Biochemist: The target is acylphosphatase from Niastella yeongjuensis: MEQTISITVIGLVQGVYYRQSTKEKALELGISGIVKNLPNGNVHILATGTAHQLDELVHWCKQGPPHAKVNSVNVEPMEKQVFMSFVIQRS

The starting antibody Fv, numbered sequentially along each chain, is: VH: QVQLVQSGAEVQKPGASVKVSCKASGYTFTSVAINWVRQATGQGLEWMGWMDLDDGKTGYAQKFQGRVTLTRNTSISTAYMELTSLRSEDTAVYYCATQILYLPFSLSAFYYWGQGTLVTVSS VL: DIQLTQSPSSLSASVGDSVTITCRASQGTSSYLAWYQQRPGKVPEVLIYATKFLESGVPSRFSGSGSGTDFTLTISSLQPEDVATYYCQKGSGTTITFGQGTRLEIK

A model of the two together, with the target as the first chain:
Amino acid sequence: MEQTISITVIGLVQGVYYRQSTKEKALELGISGIVKNLPNGNVHILATGTAHQLDELVHWCKQGPPHAKVNSVNVEPMEKQVFMSFVIQRS
Amino acid sequence: QVQLVQSGAEVQKPGASVKVSCKASGYTFTSVAINWVRQATGQGLEWMGWMDLDDGKTGYAQKFQGRVTLTRNTSISTAYMELTSLRSEDTAVYYCATQILYLPFSLSAFYYWGQGTLVTVSS
Amino acid sequence: DIQLTQSPSSLSASVGDSVTITCRASQGTSSYLAWYQQRPGKVPEVLIYATKFLESGVPSRFSGSGSGTDFTLTISSLQPEDVATYYCQKGSGTTITFGQGTRLEIK
Repeated sequence: MEQTISITVIGLVQGVYYRQSTKEKALELGISGIVKNLPNGNVHILATGTAHQLDELVHWCKQGPPHAKVNSVNVEPMEKQVFMSFVIQRS
Repeated sequence: QVQLVQSGAEVQKPGASVKVSCKASGYTFTSVAINWVRQATGQGLEWMGWMDLDDGKTGYAQKFQGRVTLTRNTSISTAYMELTSLRSEDTAVYYCATQILYLPFSLSAFYYWGQGTLVTVSS
Repeated sequence: DIQLTQSPSSLSASVGDSVTITCRASQGTSSYLAWYQQRPGKVPEVLIYATKFLESGVPSRFSGSGSGTDFTLTISSLQPEDVATYYCQKGSGTTITFGQGTRLEIK
């Protein structure tokens, strides 16, 4: 039973290995999707998985990698999307 | 595979107490809240309360405040619901169900349910 | 605690009909609402989460809508396997409420 969510991570989250760490965590959990940096300094994630898998990812996102300083994590539901794997999207 | 296995059926007298267990497997026990819901025969679902399994915080429905107590033993991945001062109206099937913690509450629903525990209160 | 009132409490319809079940909250909230299907002798299962999003594997003939105090579940082109009791569920603060249920039968 898979669903898709949009996650926006707000804080000092670019240039601190956030996207790569997100990919590693997502793959560990069995989650597919994409992660990218936004021009405003935030990180954006589209993630497809079970509710439990997505909950664990959101929990991780609130902490992030050691050098990140996460201020907030905003989550929105989306129409289900299928992704082949979990990838970092540039631009 | 997420699974919730509840203790077996109980027969109790009015005024007694019952404690139903709910053993979890297939996910990290403290990563969810547990909710307790009951259903009398031919009746609707009635929410009783919840517990955050990480920090032990609870919330109870007003109807059950003072009679229901939720506890857990994290070392054996088991949640418990105790209902005291039983009456015949408490005869019902009692369910445990999961609720995820970190997605917004509005995105969460009770995705996994135990098989139910019949509690019969008879004189 | 909020209260959820479903209408109708029961209904009987034919295969192929379109049916609508409503859920009205006793006070307005910003929370989303979930719909559950409980087939005879089974535990409840999530049908719709966050008011309008179908859980995986749920047929597209099911749809949800609503906001504020008024929410609907619609089943278009009713099928025999849709015989069940349907429940809405909504959270308020730290408490959760189910509607009283709507029993659907095929005539």

Structural biologist: All structures and binding effects here are computed predictions, not experimental measurements.

Biochemist: With H: and L: marking the antibody's heavy and light chains, and target residues unprefixed, would V to T at position H:32 disrupt binding?

Structural biologist: Yes, predicted binding is severely disrupted. H:V32, in CDR-H1, only grazes target H52, and the mutant has no reliable pose. Threonine swaps a methyl for a hydroxyl, so perhaps this spot needs to stay nonpolar.

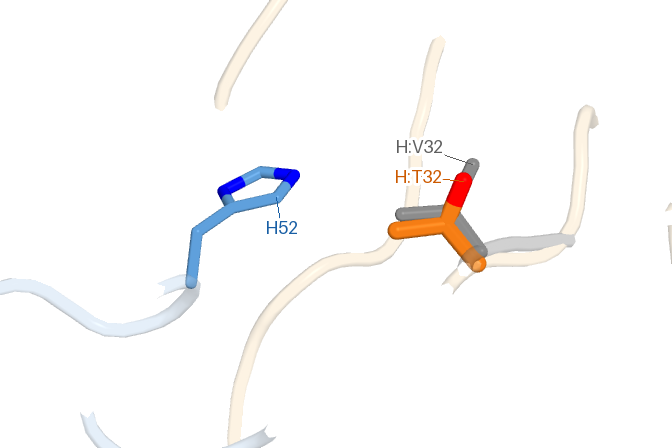
V to T at position H:32 near H52, overlaid on the earlier pose, with the old side chain gray, the new orange and the target blue. Only one of the repeated predictions is pictured each time, with dashes for its possible hydrogen bonds; the text goes by what most predictions agree on, which may be fewer bonds.

Biochemist: Does I to P at position H:100 make binding tighter or looser?

Structural biologist: Tighter, by prediction, making this the current lead. In CDR-H3, isoleucine rests against A51, H52 and D55, whereas proline keeps only D55. Since proline restricts the backbone, it may hold the loop in a shape that suits this target helix.

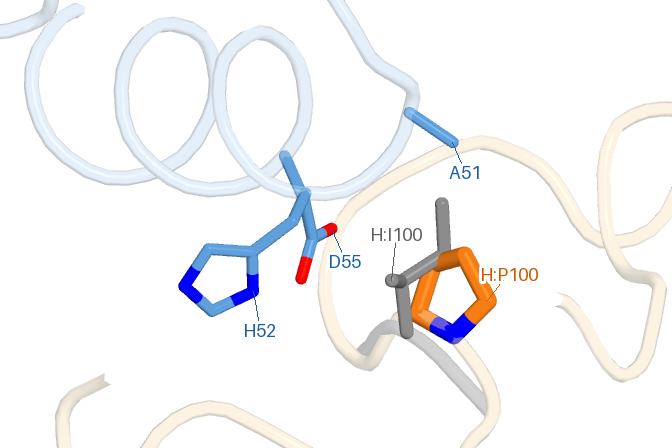
I to P at position H:100, with A51, H52 and D55.

Biochemist: After L to Y at position H:103, does binding go down?

Structural biologist: Yes, it is predicted to fall, so leucine stays. Leucine lies against L54 and D55. Tyrosine keeps the backbone hydrogen bond to D55, touches I5 and L54, and hydrogen-bonds to Q3. Despite that added bond, the larger ring may fit less comfortably beside the helix.

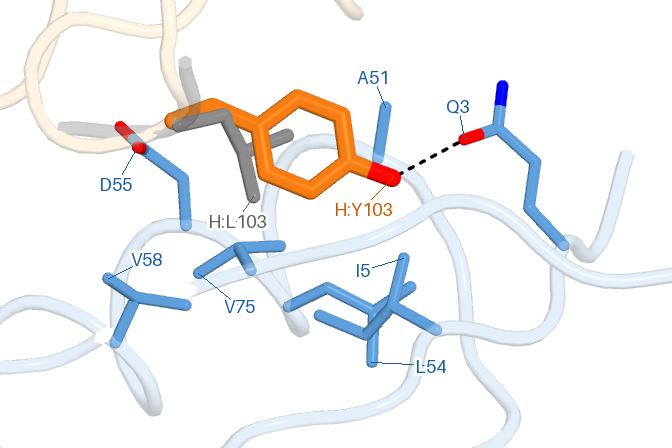
L to Y at position H:103, with surroundings including Q3, I5, L54 and D55.

Biochemist: Would A to Y at position H:109 hurt binding?

Structural biologist: No, it is predicted to help, and this mutant becomes the current lead. Neither residue makes a lasting target contact at this stage, so contacts don't explain the gain. The ring might support CDR-H3 from within the antibody.

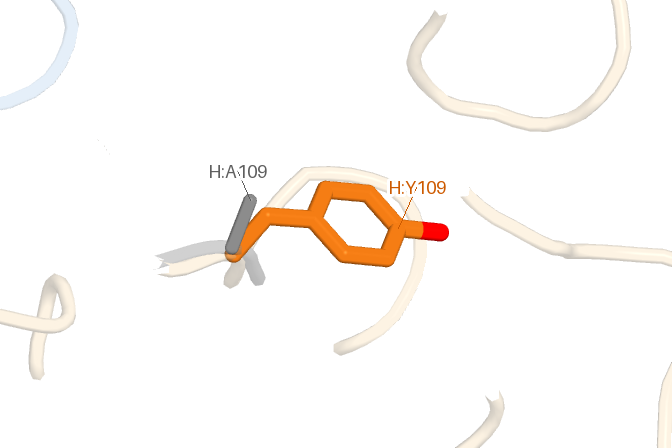
A to Y at position H:109, with no target residue close enough to draw.

Biochemist: Would S to G at position H:108 disrupt binding?

Structural biologist: Yes, modelled binding weakens, and the current lead stands. Neither residue steadily touches the target, but elsewhere L:E55 loses its hydrogen bond to Q3. Glycine's flexibility may unsettle this version of CDR-H3.

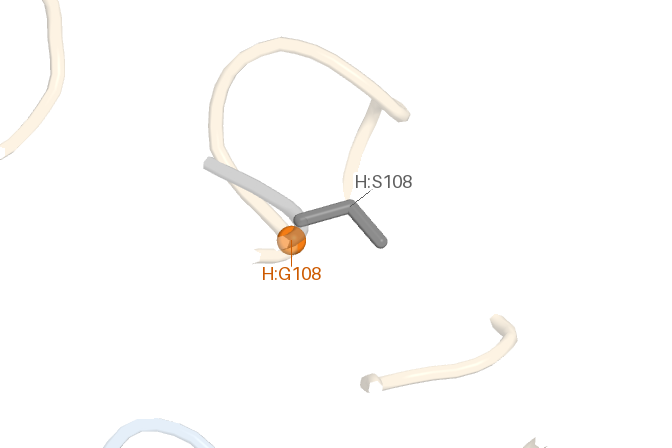
S to G at position H:108, with no target residue in drawing range.

Biochemist: Take L to H at position H:101, L to N at position H:103 and Y to Q at position H:112 together. Tighter or looser?

Structural biologist: Much looser in the prediction, so none is kept. H:H101 retains the backbone bond to D55, adds hydrogen bonds to D55 and K62, and lies along the helix. But H:N103 trades leucine's contacts with A51, L54, D55 and V58 for a hydrogen bond to the V75 backbone, and H:Q112 only brushes H52, where tyrosine packs.

The pose shifts, with CDR-H1 gaining a bond to E56 while H:P100 leaves D55. Losing nonpolar packing plausibly outweighs the new polar bonds, though no single edit can be blamed.

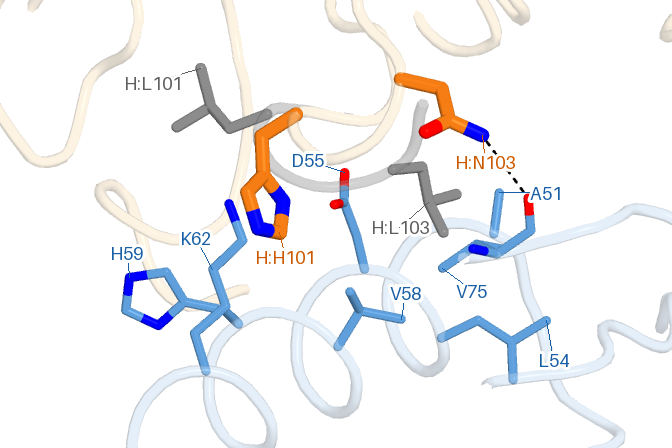
L to H at position H:101 and L to N at position H:103, with surroundings including D55, K62 and V75.

Biochemist: After V to I at position H:32, does binding drop?

Structural biologist: No, predicted binding stays level, and the current lead is unchanged. Both side chains sit against H52, although H:L103 loses touch with L54. Set beside threonine, this suggests that extra bulk is better tolerated here than polarity.

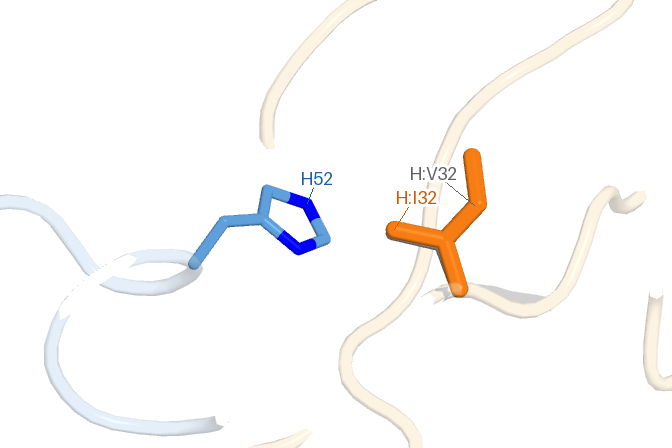
V to I at position H:32, beside H52.

Biochemist: Would it hurt to combine Y to K at position L:32, Y to N at position L:49 and S to R at position L:56?

Structural biologist: Yes, it's predicted to hurt badly, so all are dropped. In the current lead, L:Y32 skims E76, framework residue L:Y49 leans on Q3, and L:S56 touches M1 and E2 while hydrogen-bonding to K80. The mutant cannot be placed with confidence. Lost rings or added positive charge could be responsible.

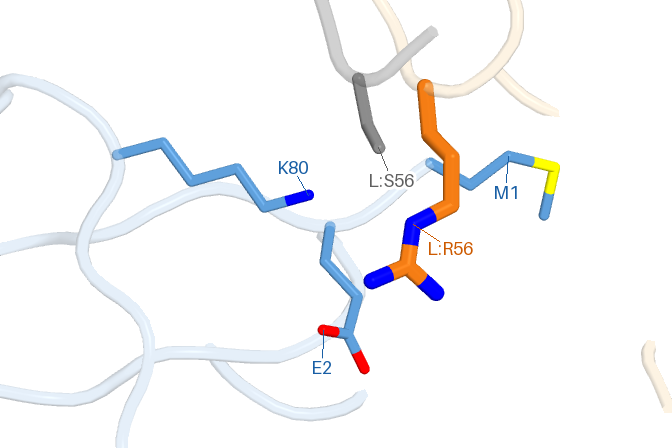
S to R at position L:56, with M1, E2 and K80.

Biochemist: Would K to S at position L:52 disrupt binding?

Structural biologist: Yes, the predicted loss is large, and lysine stays. This CDR-L2 residue has no persistent target contact and the mutant's pose is uncertain, so contacts offer no explanation. Longer-range attraction to acidic target residues such as E79 is one possibility.

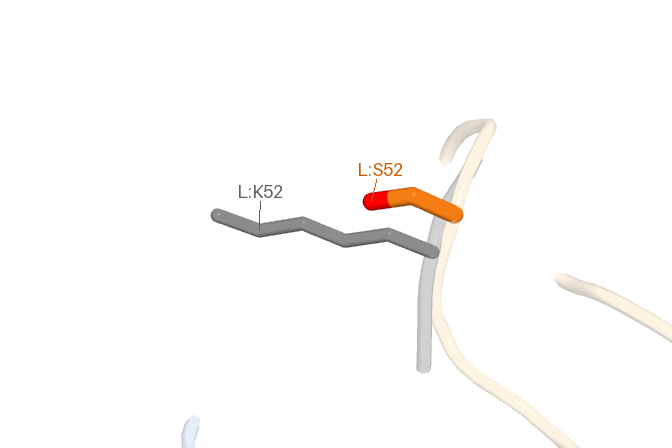
K to S at position L:52, with no target residue near enough to show.

Biochemist: What about V to I at position H:32, L to P at position H:107 and S to G at position H:108 together: tighter or looser?

Structural biologist: Tighter, as modelled, and all carry forward into the current lead. H:I32 only grazes H52, H:P107 gives up leucine's contact with P77, and H:G108 has no steady partner. Elsewhere, H:Y27 gains packing against H52, while H:Y102 meets V58 and hydrogen-bonds to H59. H:T98 and H:Y112 lose contacts with H52, and H:Y111 its bond to Q3.

Alone, the isoleucine looks neutral and the glycine harmful. Proline next to glycine may favor a different turn, but without a proline-only mutant, the credit belongs to the combination.

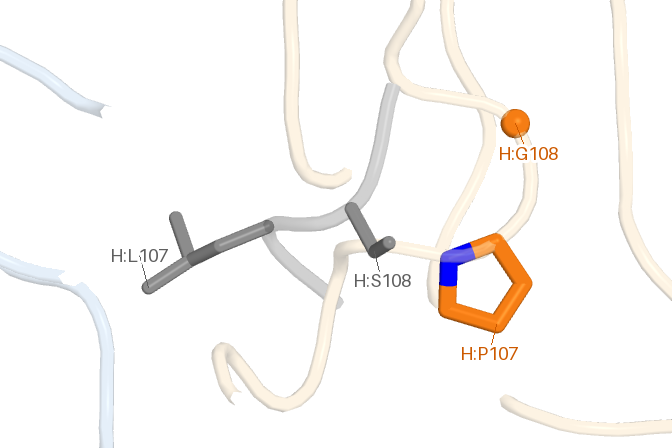
L to P at position H:107 and S to G at position H:108, with the old binder overlaid on the new pose.

Biochemist: Does binding go down after L to A at position H:103, F to Y at position L:53 and E to D at position L:55?

Structural biologist: Yes, predicted binding falls sharply, and none is kept. Beforehand, H:L103 nestles against A51, L54 and D55, L:F53 covers P77, M78 and E79, and L:E55 just reaches M1 and Q3. No trustworthy pose emerges afterward. Alanine could leave a gap, or tyrosine's hydroxyl could fit poorly, but these effects can't be separated.

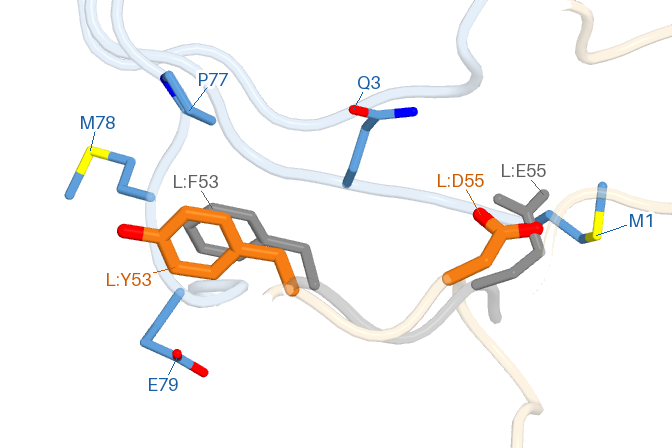
F to Y at position L:53 and E to D at position L:55, with M1, Q3, P77, M78 and E79.

Biochemist: Would Y to L at position L:49 hurt?

Structural biologist: Yes, it is expected to hurt greatly, so tyrosine remains. Its ring rests on Q3, which leucine hardly reaches. H:Y109 picks up packing against Q3, but L:Y32 and L:A50 both lose P77. The flat ring may help seat the light chain.

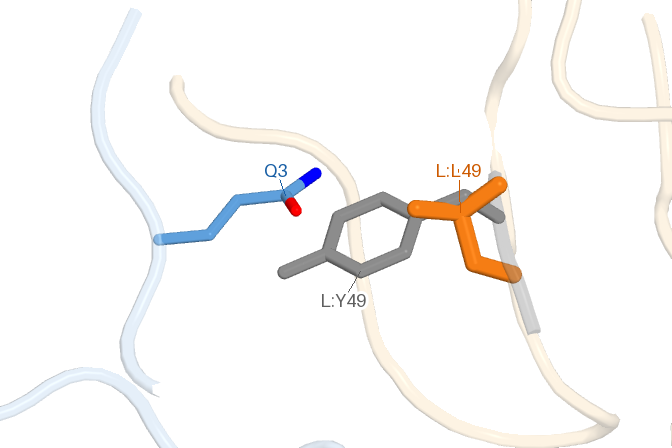
Y to L at position L:49, beside Q3.

Biochemist: Would F to E at position H:29 disrupt binding?

Structural biologist: No, it enhances predicted binding, and this becomes the current lead. Phenylalanine has no stable target contact. Glutamate forms a salt bridge with K25 and a backbone hydrogen bond to E56, despite the like charge of nearby E28. H:T28 and H:T30 also gain bonds to E56, and H:V2 meets H52, suggesting that CDR-H1 settles closer to the target.

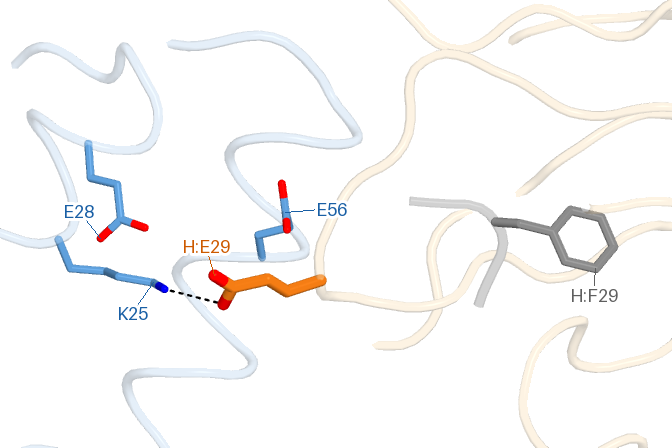
F to E at position H:29, with K25, E28 and E56 and the old binder overlaid on the new pose.

Biochemist: Is binding tighter or looser with L to F at position H:101?

Structural biologist: Far looser, by prediction, so leucine is retained. It bonds to D55 through its backbone, and the mutant has no dependable pose. Phenylalanine offers the same backbone, so its bulk may be crowding the interface or distorting the loop.

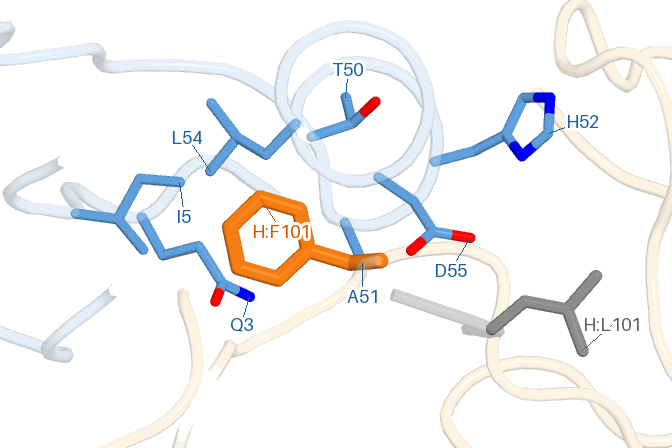
L to F at position H:101, overlaid on the earlier pose, with surroundings including A51, H52, L54 and D55.

Biochemist: After E to S at position H:29, does binding decline?

Structural biologist: No, computed binding holds about level, and glutamate stays. Serine loses the K25 salt bridge and the E56 bond, and H:T30 loses its bonds to E56 and H59. The salt bridge therefore seems dispensable. Perhaps repulsion from E28 offsets it, or removing phenylalanine is what matters.

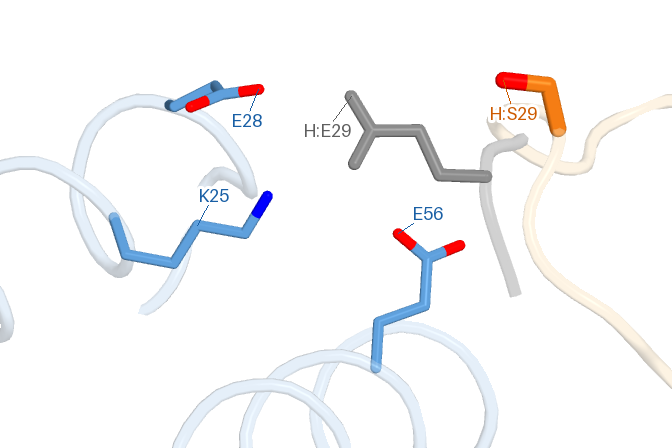
E to S at position H:29, with K25, E28 and E56.

Biochemist: Which design is best overall?

Structural biologist: The one carrying H:E29, H:I32, H:P100, H:P107, H:G108 and H:Y109, with the light chain unchanged. Its interface is confidently modelled, and it is predicted to bind far better than the start: VH: QVQLVQSGAEVQKPGASVKVSCKASGYTETSIAINWVRQATGQGLEWMGWMDLDDGKTGYAQKFQGRVTLTRNTSISTAYMELTSLRSEDTAVYYCATQPLYLPFSPGYFYYWGQGTLVTVSS VL: DIQLTQSPSSLSASVGDSVTITCRASQGTSSYLAWYQQRPGKVPEVLIYATKFLESGVPSRFSGSGSGTDFTLTISSLQPEDVATYYCQKGSGTTITFGQGTRLEIK

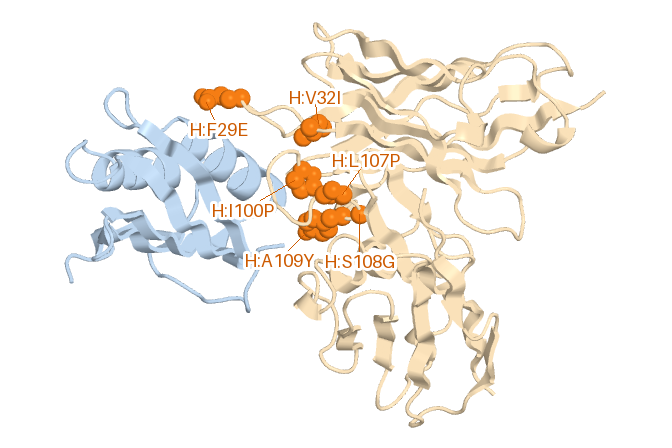
The final complex, with the target pale blue, the binder pale orange and the changed side chains as orange spheres.

Biochemist: So what does this target want from a binder?

Structural biologist: The predictions favor a CDR-H3 that presents the backbone of H:101 through H:103 to D55, with leucines at both ends and H:Y102 lying along V58, H59 and K62. They favor proline at H:100, proline and glycine at H:107 and H:108 in combination with H:I32, and tyrosine at H:109, which reaches Q3 and A51 in the final model.

Alongside, CDR-H1 meets H52 and E56, doing best with valine or isoleucine at H:32 and glutamate or serine at H:29. On the light chain, the predictions support keeping the rings of L:Y49 against Q3 and L:F53 over P77 through E79, plus L:K52.

They argue against threonine at H:32, phenylalanine at H:101, tyrosine at H:103, glycine alone at H:108, leucine at L:49 and serine at L:52. Preserving loop shape and packing appears more valuable here than adding hydrogen bonds.